A lysine projected from a helix of the target, bacterial small ribosomal subunit protein uS10, placing a positive charge beside a hydrophobic patch where that helix met the neighbouring strands. The binder designed against this site was a 116-residue nanobody. All structures and binding effects described here were computed predictions, not experimental findings.

Target sequence: MAGQKIRIRLKSYDHEVIDQSAKKIVETVTNAGATVVGPVPLPTEKNVFCVIRSPHKYKDSREHFEMRTHKRLIDIVDSDPEGRGLPDAH

Starting nanobody, numbered sequentially rather than by an antibody scheme: QVQLQESGGGLVQPGGSLRLSCAASGDISRFNLMGWYRQSPGKQRELVATIFSNGSTLHVYSVKGRFTISRENAKNAWYLQMNSLKPEDTGVYYCHALPETARDSWGQGTQVTVSS

Folding the sequences together gives this model.
Amino acid sequence: MAGQKIRIRLKSYDHEVIDQSAKKIVETVTNAGATVVGPVPLPTEKNVFCVIRSPHKYKDSREHFEMRTHKRLIDIVDSDPEGRGLPDAH
Amino acid sequence: QVQLQESGGGLVQPGGSLRLSCAASGDISRFNLMGWYRQSPGKQRELVATIFSNGSTLHVYSVKGRFTISRENAKNAWYLQMNSLKPEDTGVYYCHALPETARDSWGQGTQVTVSS
Repeated sequence: MAGQKIRIRLKSYDHEVIDQSAKKIVETVTNAGATVVGPVPLPTEKNVFCVIRSPHKYKDSREHFEMRTHKRLIDIVDSDPEGRGLPDAH
Repeated sequence: QVQLQESGGGLVQPGGSLRLSCAASGDISRFNLMGWYRQSPGKQRELVATIFSNGSTLHVYSVKGRFTISRENAKNAWYLQMNSLKPEDTGVYYCHALPETARDSWGQGTQVTVSS
């Protein structure tokens, strides 16, 4: 059991992009000869932003925006004793 | 859309070295991954190396120990250091990125020729 485990967290404001991103990462990692576990969906993060468009200090001209951050977890499991950058270099 | 531009390709003798650079129009600290692919004449484009957002790297076996991917977030760039080059490394090298908020992007390619 001499493998390395690398954990990657994907983020995107667009769930279609994150799913396509996860697929691309799986292809990339598989082409590098590693084994992939996932992608596993993680809880979506929601942020509400208020943008002030006027130099006035009051509420006039304020706009509210909602951003949802979708997340996926991917584990890369491989044994690679040499020639590879390691995430634990710290 | 993120735009990518490769540089650093050229003609080199076997055993030589080249360093490829990819400059991005976006903030690469916000990319899920960045990488390099290559395409030899008559073959399909294939993965060479990838660097993930957390700094982890993967290289295909054919380049392990010879090629090293790296990045500079402050310059919005990543690199492929290619050492001990062989004629079979000849091809067009493409940089590739997967931003968090956009579809993946490709550069236009830079030619690397390894020949006596």

In the starting model, the binder's CDR2 lay over the hydrophobic patch, CDR1 touched target Leu10 and Ile25, and CDR3 reached the lysine, Lys24.

In the first trial, variant L58Q was predicted to be affinity-lowering. Leu58 in CDR2 had rested against target Val29 and Ala32, whereas the glutamine variant could not be placed reliably. A polar amide probably suited that nonpolar surface poorly, and the starting sequence remained the working design.

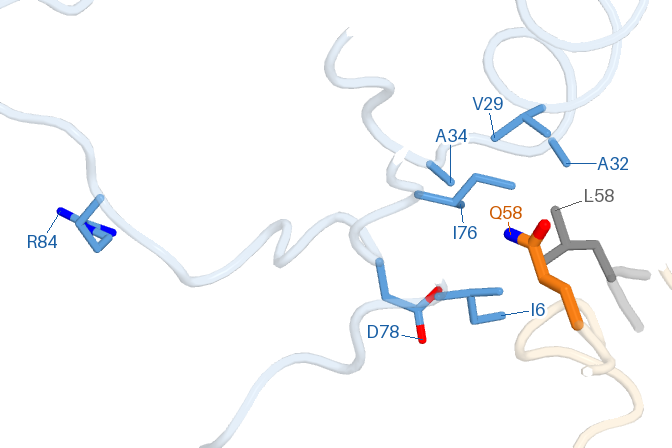
L58Q, with the old side chain gray, the new one orange, and target residues including Val29 and Ala32 blue. Dashes in these pictures mark polar contacts in a single prediction; the text follows the consensus of the predictions, so the two can differ.

Following A102F, the binder was expected to bind about as strongly as before. Alanine and phenylalanine at this CDR3 position both only grazed target Val17, so the ring apparently found little to bury itself against. It was not kept.

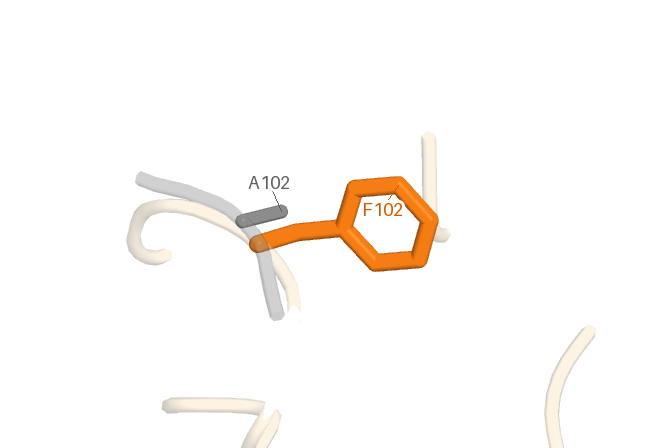
A102F, with no target residue near enough to draw.

With D104N, predicted affinity fell. Asp104 in CDR3 had formed a salt bridge with target Lys24, and the variant had no dependable binding geometry. Asparagine is similar in size but neutral, which suggested that the charge mattered. Aspartate stayed.

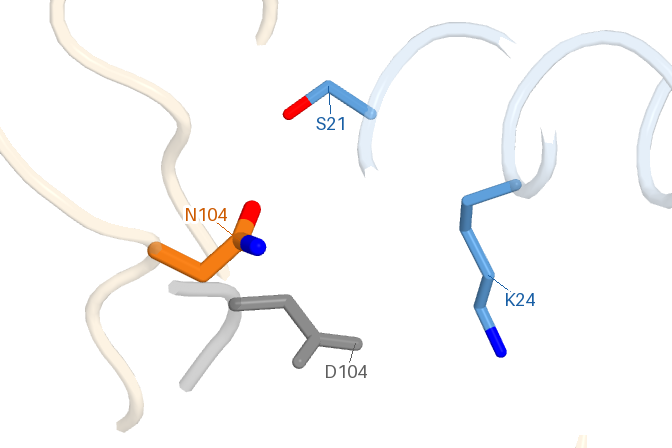
D104N beside target Ser21 and Lys24.

Variant F52Y/P99L was modelled as affinity-preserving. In CDR2, Tyr52 kept the phenylalanine's contacts with target Ile8 and Ile76 and added Ile6. In CDR3, Leu99 brushed target Ser21, where proline had made no lasting contact. The binder shifted, gaining some interactions and losing others, and neither mutation was retained.

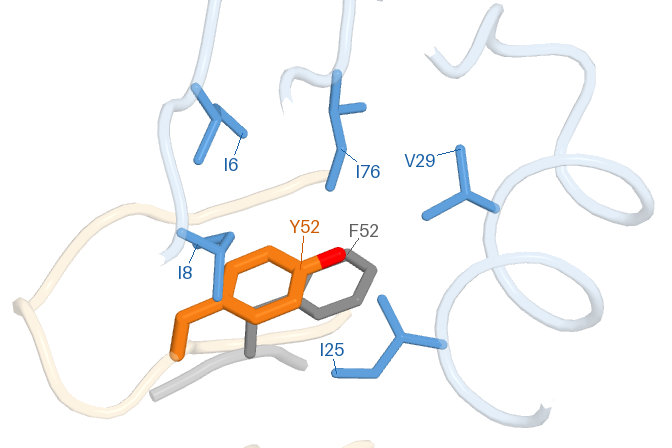
F52Y among target Ile6, Ile8, Ile25, Val29 and Ile76.

Following F52Y/N54F/A102W, the binder was predicted to bind far more weakly. Asn54 in CDR2 had hydrogen-bonded to the backbone of target Arg7, which a phenylalanine side chain cannot do. That loss or the added bulk might have been responsible, but the rejected variant gave no trustworthy pose to inspect.

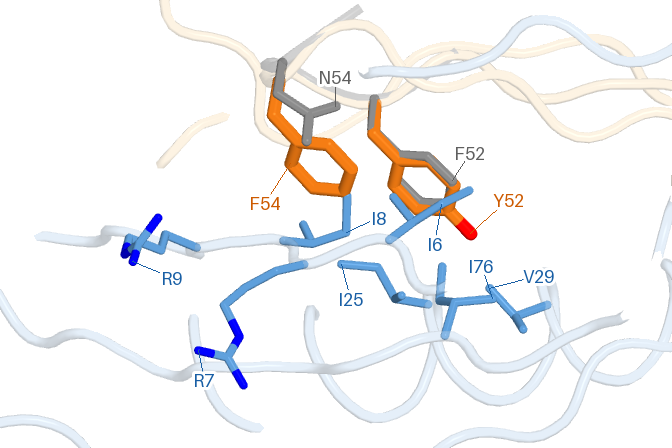
F52Y/N54F laid onto the earlier design's pose, near target Ile6, Arg7, Ile8 and Ile76.

With S56T/L98D, computed affinity fell. Ser56 in CDR2 had touched target Ile6, and Leu98 in CDR3 had lain against target Ser21, Lys24 and Ile25. The variant's placement was uncertain, and it was dropped. Trading leucine's packing for a short, charged group was a plausible cost, though inseparable from the threonine's effect.

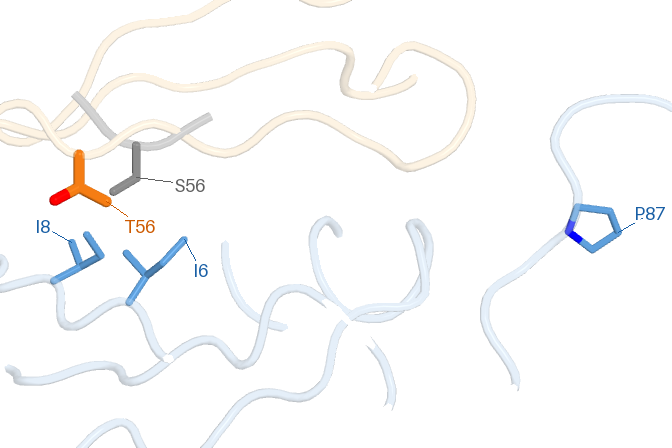
S56T near target Ile6, Ile8 and Pro87.

Variant L58E/L98I was predicted to be strongly affinity-lowering. It yielded no reliable pose and was discarded. A carboxylate facing target Val29 and Ala32 would be costly to bury, in line with the glutamine result, although the differently branched isoleucine in CDR3 might also have contributed.

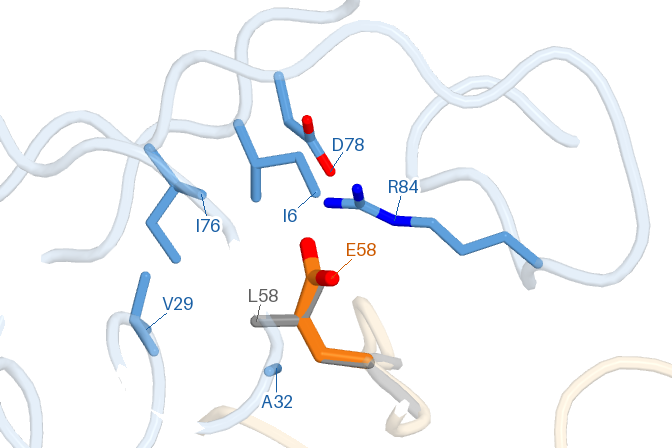
L58E laid onto the earlier design's pose, near target Val29, Ala32 and Asp78.

Following R30W, the binder was expected to bind more strongly. Arg30 in CDR1 had skimmed target Tyr13, and tryptophan made no steady contact, so direct packing did not explain the gain. The pose shifted: binder Thr57 gained a backbone hydrogen bond to target Gln4, and binder Ala102 settled against target Gln20 and Ser21, while hydrogen bonds to target Thr28 and Ser12 disappeared. This became the working design.

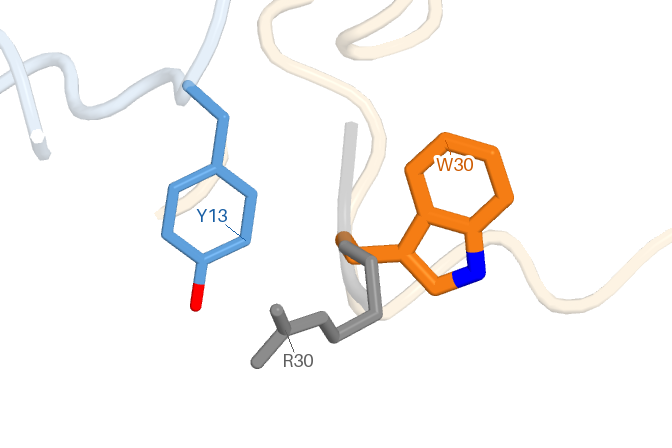
R30W beside target Tyr13.

With N32H, modelled affinity stayed about where it was. Histidine in CDR1 kept asparagine's contact with target Leu10 and also reached Ile25, but the extra surface brought no evident benefit. The working design was unchanged.

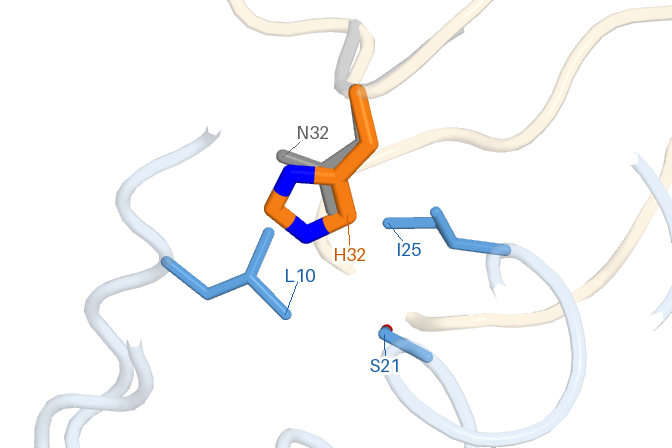
N32H near target Leu10, Ser21 and Ile25.

Variant M34E/F52L/R103E was computed to be affinity-enhancing. Binder Phe52 had covered target Ile6, Ile8, Val29 and Ile76, and the smaller, still hydrophobic leucine kept Ile6 and Ile8. Positions 34 in CDR1 and 103 in CDR3 had no stable target contact before or after. Framework Lys64 gained contacts with target Asp80 and Pro81, while hydrogen bonds to target Arg7 and Gln4 were lost. No single mutation could be credited, and all three were carried forward.

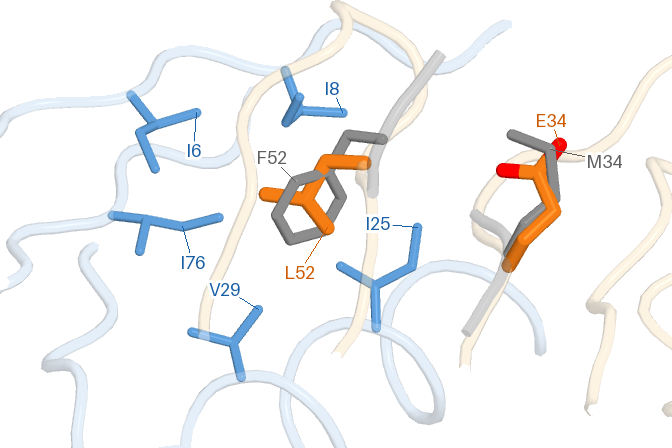
F52L/M34E with target Ile6, Ile8, Ile25, Val29 and Ile76.

Following L58F/L98F, predicted binding was far weaker. Binder Phe58 reached target Ile6 and Ile76 but gave up the leucine's contacts with Ala32 and Asp78, while binder position 98 stayed against target Lys24. Framework Lys64 lost its recent gains. The rings might have been too bulky for the existing fit, and both leucines were retained.

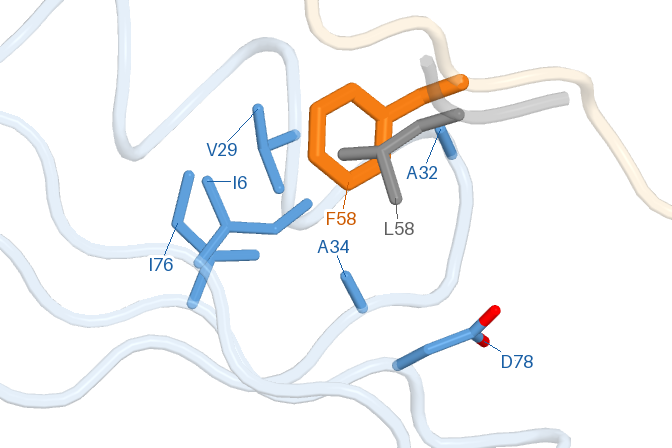
L58F among target Ile6, Val29, Ala32, Ala34, Ile76 and Asp78.

With S53P/D104T, expected affinity fell. Pro53 in CDR2 sat more closely against target Ile8 than serine had, but binder Thr104 offered target Lys24 only a hydrogen bond in place of packing and a salt bridge. As with D104N, the lost charge was a likely cause, though proline could also have strained its loop. The pair was dropped.

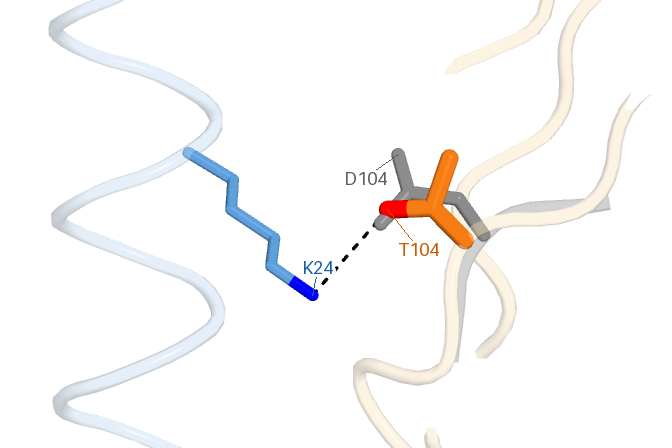
D104T beside target Lys24.

Variant N32H/P99L was predicted to be affinity-enhancing. Binder Asn32 by now only grazed the target, whereas histidine hydrogen-bonded to target Ser21 and lay against it and Ile25. Binder position 99 made no steady contact either way. Both mutations had appeared in neutral trials, so the benefit seemed to depend on their pairing or on the intervening changes. Both entered the working design.

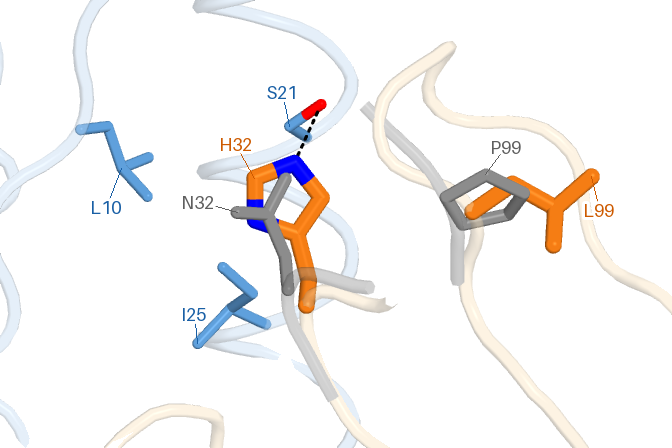
N32H/P99L with target Leu10, Ser21 and Ile25.

Following S53F/E100H/E103V, the binder was modelled to bind about as strongly as before. Its position 53 lost a faint contact with target Ile8, while CDR3 positions 100 and 103 still only skimmed the target helix. These side chains were probably too peripheral to matter much, and none was adopted.

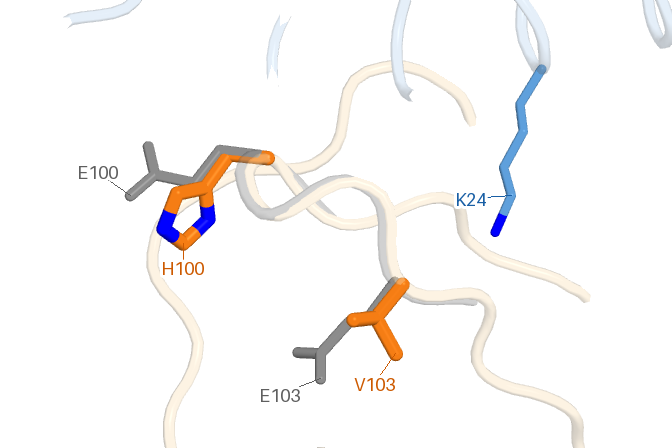
E100H/E103V with target Lys24.

With S53W/N54I/A102D, predicted affinity fell sharply. Binder Asp102 added hydrogen bonds to target Ser21 and a salt bridge with Lys24, but binder His32 lost its hold on that serine. In CDR2, Trp53 grazed target Arg9 instead of Ile8, position 54 moved from target Ile8 to Ile6, and Leu52 lost its contact there. The new interactions seemed to displace established ones, and the variant was rejected.

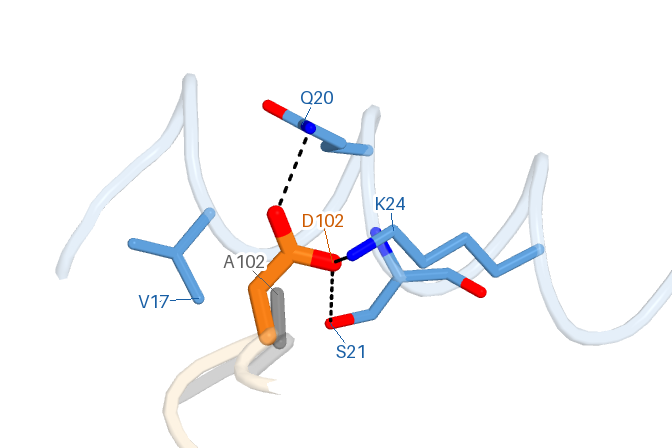
A102D among target Val17, Gln20, Ser21 and Lys24.

Variant T101Y/A102T was computed to be affinity-lowering. In CDR3, Tyr101 only brushed target Val17, as threonine had. Binder Thr102 exchanged alanine's contact with target Ser21 for Val17, and binder Asp104 lost its packing against target Lys24. A branched side chain might have nudged the loop out of place. Neither mutation was kept.

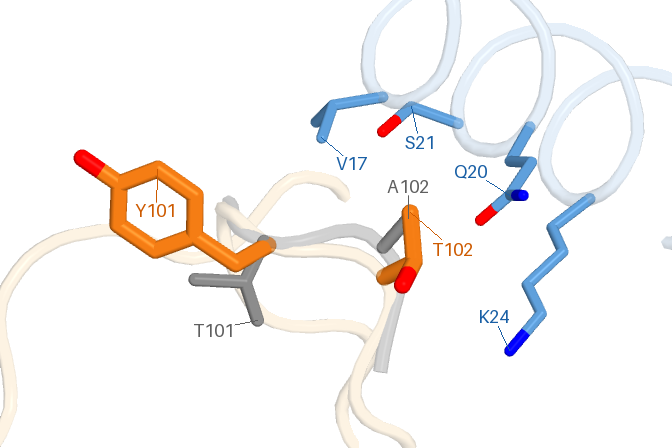
T101Y/A102T near target Val17, Gln20, Ser21 and Lys24.

Following W30S/L52I/S56G, expected binding was about as strong as before. Binder Ser30, like tryptophan, made no steady contact. Binder Ile52 kept target Ile6 and Ile8 but lost Val29, and binder Gly56 had less contact with target Ile6 than serine. Hydrogen bonds to target Arg7 and Gln4 returned, perhaps compensating. The working design stood.

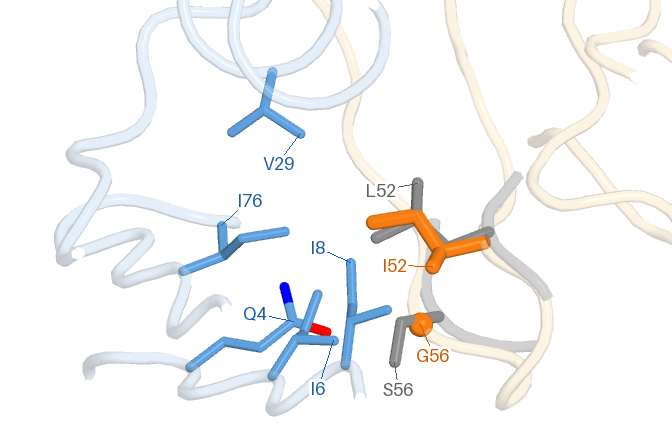
L52I/S56G with target Gln4, Ile6, Ile8, Val29 and Ile76.

The best design overall carried R30W/N32H/M34E/F52L/P99L/R103E. It had a confidently modelled interface and was predicted to bind far better than the starting nanobody.

Final sequence: QVQLQESGGGLVQPGGSLRLSCAASGDISWFHLEGWYRQSPGKQRELVATILSNGSTLHVYSVKGRFTISRENAKNAWYLQMNSLKPEDTGVYYCHALLETAEDSWGQGTQVTVSS

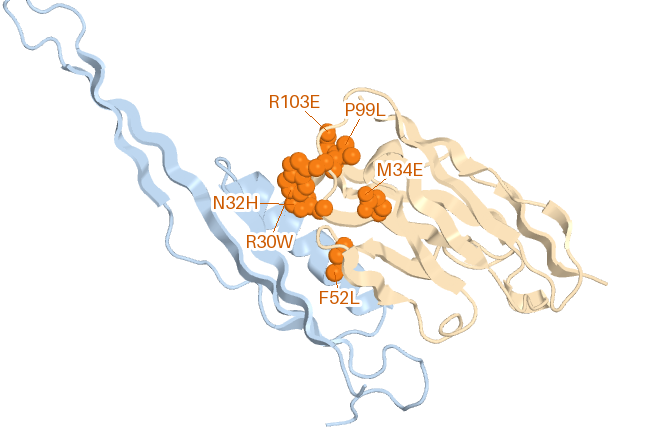
The final complex, with the target pale blue, the binder pale orange, and side chains that differ from the start as orange spheres.

The predictions most clearly favored a negative charge at binder position 104, facing target Lys24, and leucine at binder position 58, against target Val29 and Ala32. Every variant that replaced either lost predicted affinity, including a single mutation at each. Binder position 52 accommodated several aliphatic or aromatic side chains over target Ile6 and Ile8.

Along the target helix, the favored binder had His32 at target Ser21, Leu98 against target Lys24, and a small Ala102 beside target Gln20. It also kept Asn54 by target Ile8, though these preferences rested mostly on combined mutations. Binder Leu33, Leu47 and Lys64 contributed further contacts but were never varied.

The models argued against neutralizing binder Asp104 or making position 58 polar and, less directly, against charged or aromatic replacements for its leucines at 58 and 98 or large hydrophobic ones for Asn54. Added contacts alone were a poor guide to predicted affinity, particularly when neighbouring residues lost theirs.